A tryptophan on a surface loop, with a phenylalanine as its neighbor, was the most distinctive residue of this site. It belonged to a fibronectin type III domain-containing protein from Actinomadura, here the target of a nanobody. Nothing was measured in the laboratory: every structure was modelled, and every effect was judged from a computed assessment of the interface.

Target sequence: MAVTTDTGKPESIAKPNVEKPDGTSGTVEVTWTQTWDRDNRNLTYEVILDAETVVHSVEAGSRFWDLRTMTYTDTGLAPGTVHTYSIRAVDPFGNGNWSAQSDPVSG

Starting nanobody: QVQLVESGGSLVQPGGSLRLSCAASGRTSEIEVTGWFRQAPGKEREFVAAIHLRRDETNYADSAKGRFTLSRDNTKNTVYLQMNSLKPDDTAVYYCAARLKYYGRGEGSPLQYWGQGTQVTVSS

This is the structural model for those sequences.
Amino acid sequence: MAVTTDTGKPESIAKPNVEKPDGTSGTVEVTWTQTWDRDNRNLTYEVILDAETVVHSVEAGSRFWDLRTMTYTDTGLAPGTVHTYSIRAVDPFGNGNWSAQSDPVSG
Amino acid sequence: QVQLVESGGSLVQPGGSLRLSCAASGRTSEIEVTGWFRQAPGKEREFVAAIHLRRDETNYADSAKGRFTLSRDNTKNTVYLQMNSLKPDDTAVYYCAARLKYYGRGEGSPLQYWGQGTQVTVSS
Repeated sequence: MAVTTDTGKPESIAKPNVEKPDGTSGTVEVTWTQTWDRDNRNLTYEVILDAETVVHSVEAGSRFWDLRTMTYTDTGLAPGTVHTYSIRAVDPFGNGNWSAQSDPVSG
Repeated sequence: QVQLVESGGSLVQPGGSLRLSCAASGRTSEIEVTGWFRQAPGKEREFVAAIHLRRDETNYADSAKGRFTLSRDNTKNTVYLQMNSLKPDDTAVYYCAARLKYYGRGEGSPLQYWGQGTQVTVSS
């Protein structure tokens, strides 16, 4: 019987929440919840615009009982253009797990 | 909805043992993490121990390692904290807390449900 198929990559990570802050133009606030990794406390989170462009990268530690909310504000988008965001959580060895795309948002 | 009820707290002599229970009811099949926390008078609540019910991973505060042990009974939806070699410094109200499975949303995952607490007093 298989005991586990965890091979050291981060656990699954939910799609980020996205919203345009009131009174802004070309700006999207991207919010996501940390995931965890049995083998690695510190993970790198890449914020990915339109499934193509890493617009932000940040490292943070987590424990499975203390998963926190993280936020990034993306700026400089062409006003009124529609975008999606995703998050990739990456361990120090390059193993990653990808979120689904966010709901669309207009900058 | 999930409800958590702690039990097993009592007065005990130094060096004694207690077993605390955290019984869950409601949507118990969705619970993923159960943790124990404690708060002594005039102090902030502190982490004691936690178990990830799907991965069988446990974590203990330094003050608990070697003395306290988590276990569970899935048929009763109950998590236990076995506390051995108790010291006066362990005197506190002990709370259990739980978090449900992640369901693919980008919201935070705090411990959402808390019990009312059970008093542990270690005194001669």

Numbering runs sequentially along each chain, without an antibody scheme. The aromatic pair, target F64 and W65, lay against binder V33 and A50, with framework residue F47 also on W65. The binder's CDR2 loop reached target E11, W36 and R38, while CDR3 met target A14, T33, F64 and L67. All changes were made in the binder, each time to the best design so far, called the baseline.

## Design 1: H52L/R105P

In CDR2, H52 rested against target W36 and F64; in CDR3, R105 only grazed target K15. The H52L/R105P variant was predicted to bind less strongly than the baseline and was set aside. It yielded no reliable pose. Leucine may have been a poor substitute for a flat, polar ring beside two aromatics, although proline's effect could not be separated.

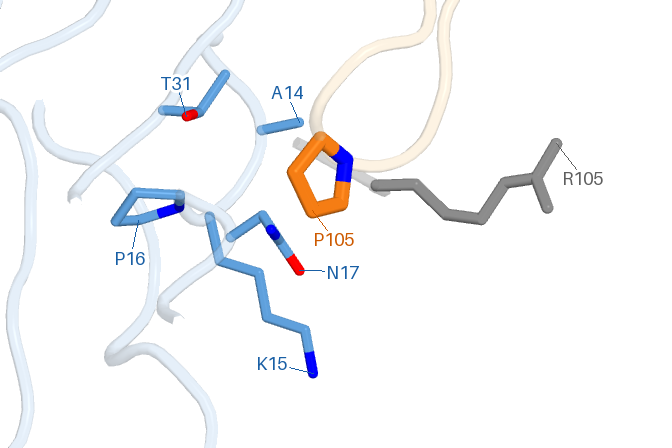
R105P near target A14, K15 and N17, with the old side chain in gray, the new one in orange and target residues in blue. These views use one predicted model apiece and draw its polar contacts as dashes; the discussion ignores those that don't recur across predictions.

## Design 2: R105I/L111V

Both CDR3 residues were marginal contacts, R105 with target K15 and L111 with target W65. Predicted binding under R105I/L111V was severely impaired, and the pair was dropped. The model could not place the binder with confidence. Such light contacts did not explain the loss, though two β-branched side chains might have altered the loop's shape.

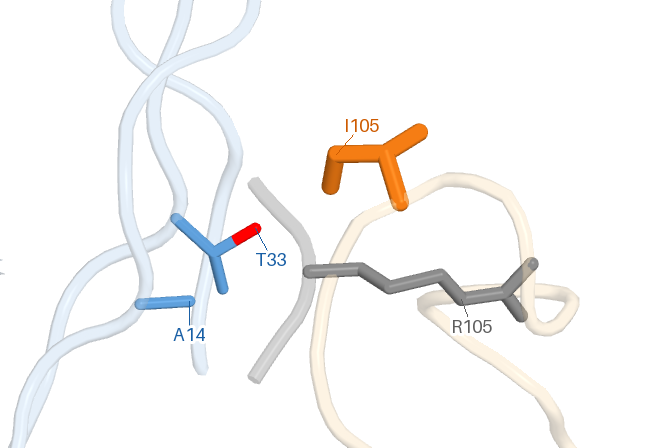
R105I, overlaid on the baseline pose, near target A14 and T33.

## Design 3: H52L/R55D

H52 lay on target W36 and F64, and its CDR2 neighbor R55 leaned on W36 while forming a salt bridge with target E11. H52L/R55D amounted to a downgrade in modelled binding and was not kept. No dependable complex emerged. Aspartate would have brought like charge toward E11, a plausible penalty, but the histidine was lost at the same time.

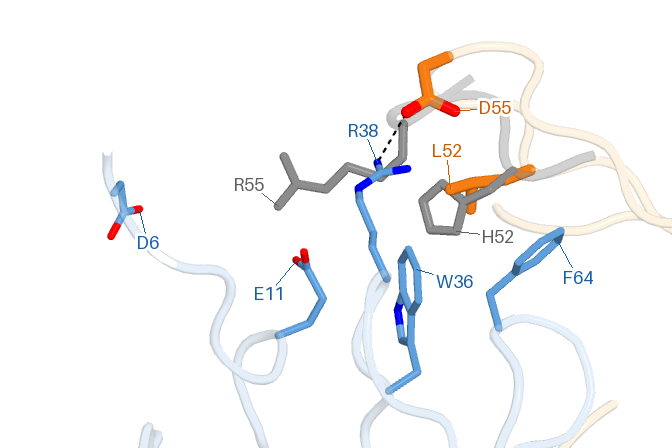
H52L and R55D with target E11, W36, R38 and F64.

## Design 4: I51L/G108D

I51, in CDR2, brushed target F64, and the backbone of G108, in CDR3, hydrogen-bonded to target T33. Built from the baseline, I51L/G108D was the stronger predicted binder and replaced it.

L51 remained peripheral. D108 lay against target R68 and hydrogen-bonded to both the backbone and side chain of target T69, while binder G106 now made a backbone bond to target T33. A short carboxylate suits hydrogen-bond donors next to an arginine, so D108 was the likelier contributor, though it was not tested alone.

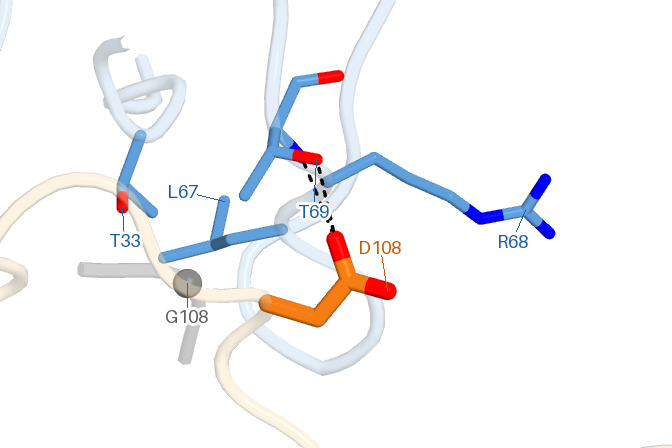
G108D among target T33, L67, R68 and T69.

## Design 5: A50M/E57Y

In CDR2, A50 sat against target F64 and W65. E57 contacted target W36, R38 and F64, pairing its charge with R38. The A50M/E57Y variant appeared in the model to bind far less strongly, and the baseline stood. Its placement was uncertain. Methionine may have overfilled the space beside the aromatic pair; the tyrosine also removed a salt bridge.

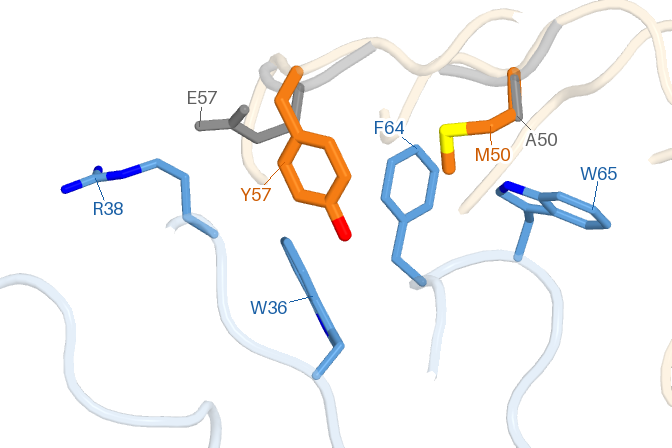
A50M and E57Y, overlaid on the baseline pose, with target W36, R38, F64 and W65.

## Design 6: G106I/S109Q

In CDR3, G106 offered its backbone to target T33, and S109 rested on target L67, the two joined backbone to backbone. Computed binding under G106I/S109Q was improved, and both changes entered the baseline.

I106 settled against target N17, T31 and W32. Q109 kept the backbone bond and contact with L67 while extending to target T33. Binder R105 also no longer lay close to the like charge of target K15. Covering more of the target's strand surface probably helped, although the gain could not be apportioned.

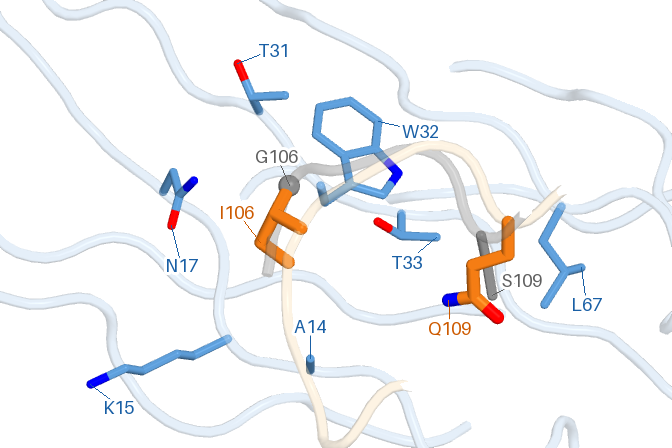
G106I and S109Q with target N17, T31, W32, T33 and L67.

## Design 7: D108E/L111G

D108 held target R68 and T69, whereas L111 just reached target W65. D108E/L111G represented a large downgrade in predicted binding and was discarded. No pose was trustworthy. Glutamate preserved the charge, but its extra methylene may have misaligned the bonds to T69. Glycine might also have loosened CDR3.

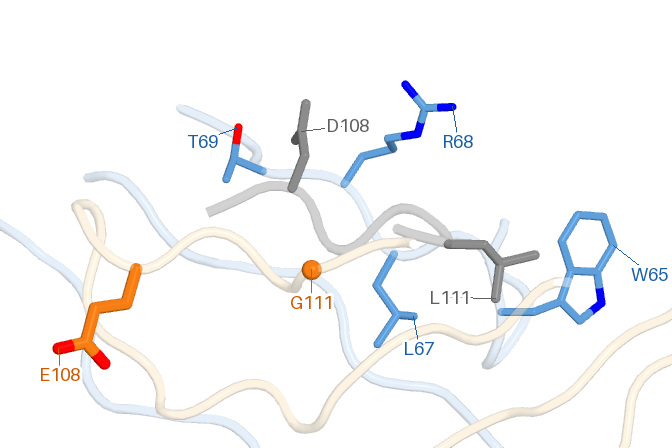
D108E and L111G, overlaid on the baseline pose, with target W65, L67, R68 and T69.

## Design 8: A50K/Y102F

A50 adjoined target F64 and W65, and Y102, in CDR3, skimmed target A14 and T33. Set beside the baseline, A50K/Y102F was by far the weaker predicted binder and went no further. The complex could not be modelled reliably. As with methionine, a long side chain at position 50 probably crowded the rings, this time adding a charge that would be costly to bury.

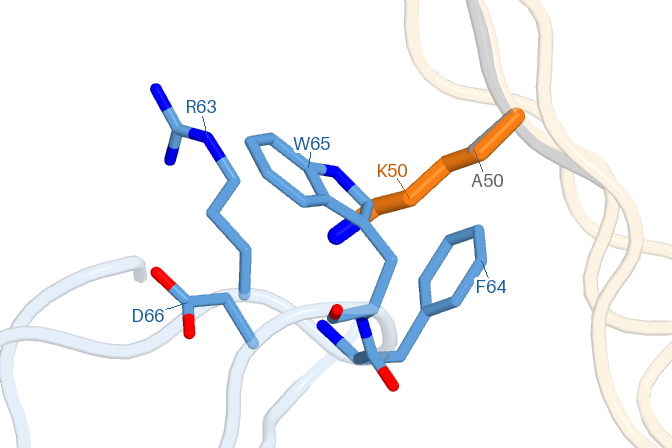
A50K, overlaid on the baseline pose, beside target R63, F64, W65 and D66.

## Design 9: Y102F/Q109K

Y102 lightly touched target A14 and T33, while Q109 lay on target T33 and L67, with a backbone bond to the latter. The Y102F/Q109K variant was expected to bind less strongly than the baseline and was not adopted. K109 reproduced glutamine's contacts, and F102 had no consistent partner. The missing hydroxyl or the added charge could have mattered, but the contacts gave no clear explanation.

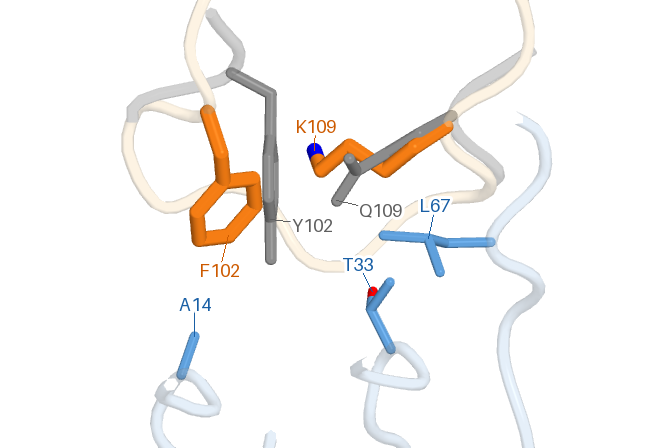
Y102F and Q109K with target A14, T33 and L67.

## Design 10: E107N/Q109W

E107, in CDR3, bonded through its backbone to target T33, and Q109 spanned target T33 and L67. Predicted binding under E107N/Q109W was roughly preserved, and the baseline was retained.

The pose shifted, however. Neither new residue kept a stable contact, and binder I106 left target N17, T31 and W32. Instead, binder N59 met target W65, binder Y102 met target I13, and binder R105 formed a salt bridge with target D66. These gains apparently offset the losses, so a similar outcome concealed a different interface.

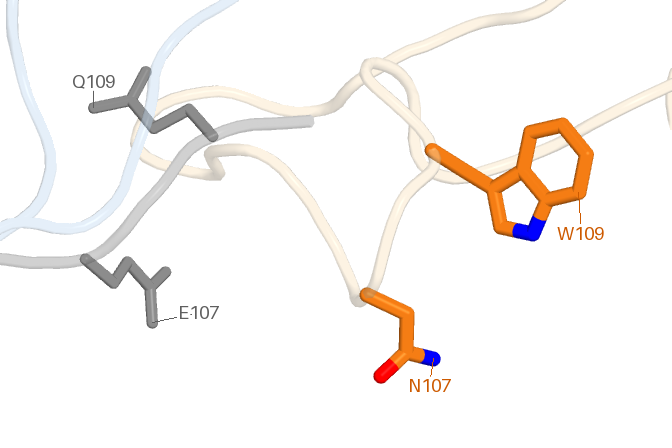
E107N and Q109W, with the earlier binder overlaid on the new pose and no target residue near enough to be drawn.

## Design 11: H52M/R105N

H52 contacted target W36 and F64, and R105 now made only a glancing contact with target T33. H52M/R105N counted as a major downgrade in computed binding and was rejected. No credible pose was found. Flexible methionine may have matched the aromatics less well than the histidine ring, but position 52 was again not changed alone.

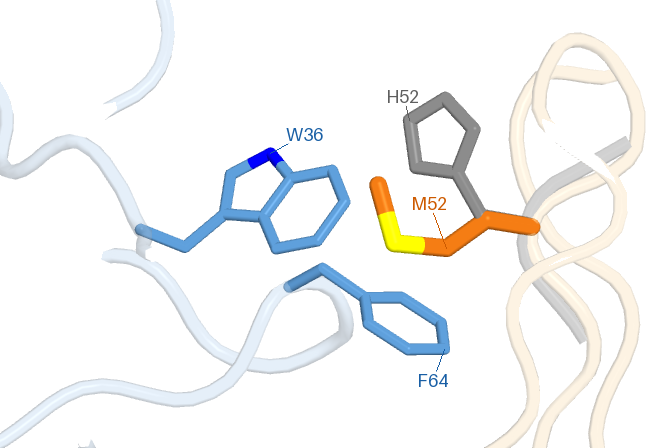
H52M, overlaid on the baseline pose, with target W36 and F64.

## Design 12: R99I/D108Q

R99, in CDR3, hydrogen-bonded to the backbone of target F64, and D108 engaged target R68 and T69. Relative to its parent, R99I/D108Q was much the weaker predicted binder and was abandoned. Its position on the target was unresolved. Isoleucine cannot donate a side-chain hydrogen bond, and glutamine is longer than aspartate and uncharged, so both polar anchors may have been compromised.

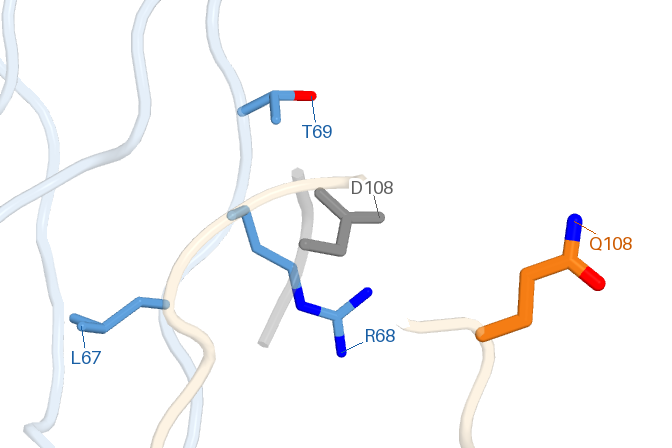
D108Q, overlaid on the baseline pose, with target L67, R68 and T69.

## Design 13: H52L/Y102F/I106L

H52 lay against target W36 and F64, Y102 grazed target A14 and T33, and I106 covered target N17, T31 and W32. The H52L/Y102F/I106L variant seemed from the prediction to bind less strongly, leaving the baseline in place.

L52 still reached both aromatics, and binder E57 gained contact with target F64. F102 made no lasting contact, and L106 kept target N17 and W32 but lost T31. Isoleucine's branching may have fitted that surface better, although the other changes had each appeared in earlier predicted losses.

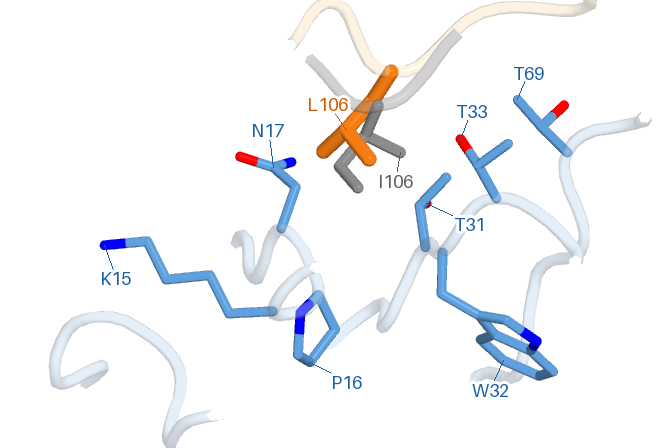
I106L with target N17, T31, W32 and T33.

## Design 14: R99I/I106Q

R99 bonded to the backbone of target F64, and I106 rested on target N17, T31 and W32. Modelled binding under R99I/I106Q was greatly impaired, and neither change was kept. The model settled on no firm pose. This second large loss with R99I suggested that the arginine mattered, though polar glutamine may also have disrupted the packing at position 106.

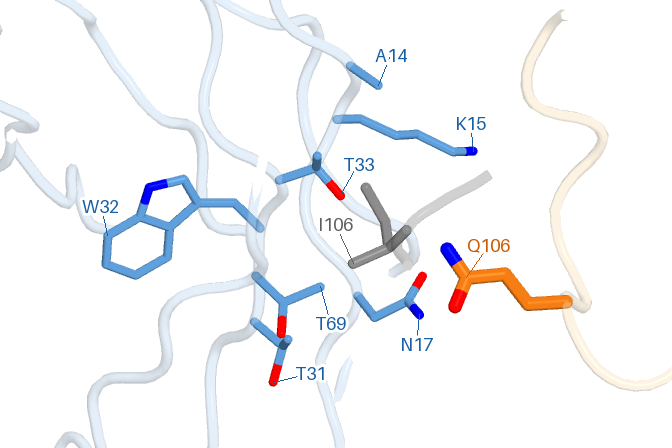
I106Q, overlaid on the baseline pose, with target N17, T31 and W32.

## Design 15: G104V/I106W/L111F

Within CDR3, G104 brushed target A14, I106 lay on target N17, T31 and W32, and L111 brushed target W65. G104V/I106W/L111F was a steep downgrade in predicted binding and was passed over. No convincing complex resulted. Every change added bulk, and the loop may have lacked the room or flexibility to accommodate it.

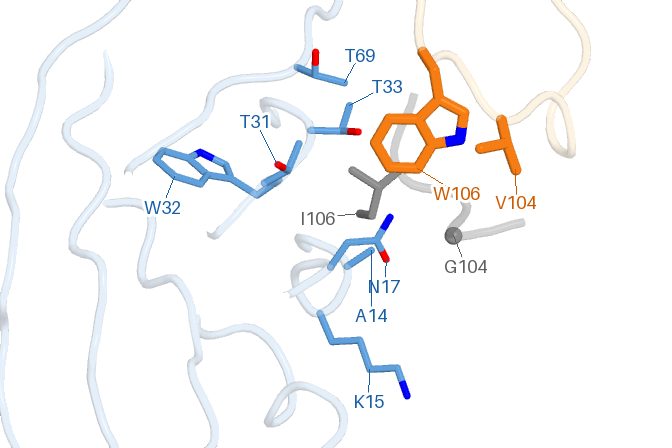
G104V and I106W, overlaid on the baseline pose, with target A14, N17, T31 and W32.

## Design 16: E57Y/R105P/P110I

E57 contacted target W36 and R38, R105 grazed target T33, and P110, in CDR3, had no regular target partner. Derived from the baseline, E57Y/R105P/P110I was the stronger predicted binder and was carried forward.

Y57 lay against target W36, R38 and F64 and hydrogen-bonded to the backbone of R38, as suits a ring tipped with a hydroxyl. I110 reached target D66 and R68, while P105 made no persistent contact. Binder N59 and L111 gained packing on target W65, and binder F37 lost it. Broader coverage probably explained the gain, though no change was isolated. The losses in designs 1 and 5 now pointed more toward H52L and A50M than toward R105P and E57Y, allowing for the different backgrounds.

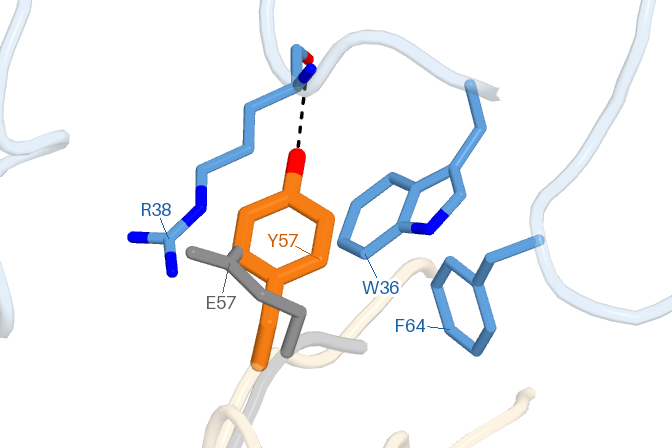
E57Y with target W36, R38 and F64.

## The resulting nanobody

Design 16 was the best overall, combining I51L/E57Y/R105P/G106I/G108D/S109Q/P110I. Its predicted binding far exceeded that of the start, although the modelled interface was only moderately confident.

Final sequence: QVQLVESGGSLVQPGGSLRLSCAASGRTSEIEVTGWFRQAPGKEREFVAALHLRRDYTNYADSAKGRFTLSRDNTKNTVYLQMNSLKPDDTAVYYCAARLKYYGPIEDQILQYWGQGTQVTVSS

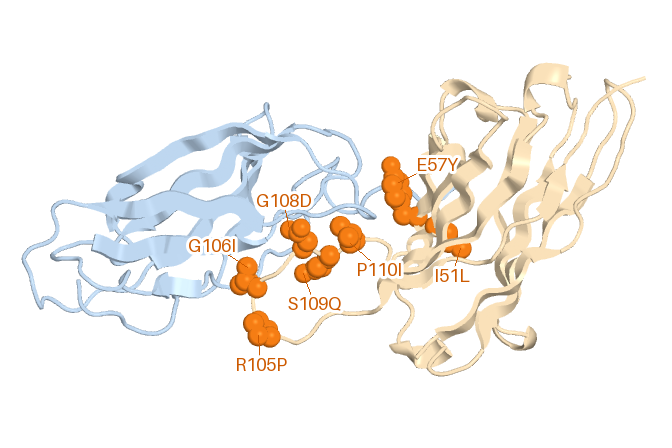
The whole final complex, with the target in pale blue, the binder in pale orange and side chains that differ from the start as orange spheres.

## What the target asked of a binder

The predictions favored a close fit around target F64 and W65, supplied by binder V33, F47, N59, L111 and a small residue at position 50, with R99 bonding to the F64 backbone. Around target W36, they favored binder H52, a tyrosine at 57, and R55 paired with target E11.

Along CDR3, they favored isoleucine at 106 against target N17, T31 and W32, and a short acid at 108, which in the final model bonded to target T69 and formed a salt bridge with target R68. Backbone bonds from binder E107 to target T33 and from binder Q109 to target L67 accompanied these, with isoleucine at 110 against target D66 and R68.

The predictions disfavored designs with long side chains at binder positions 50 or 108, aliphatic replacements for H52 or R99, an acid at 55, phenylalanine at 102, or several bulky additions to CDR3. Because changes always came in groups, each preference for a single position remained an inference.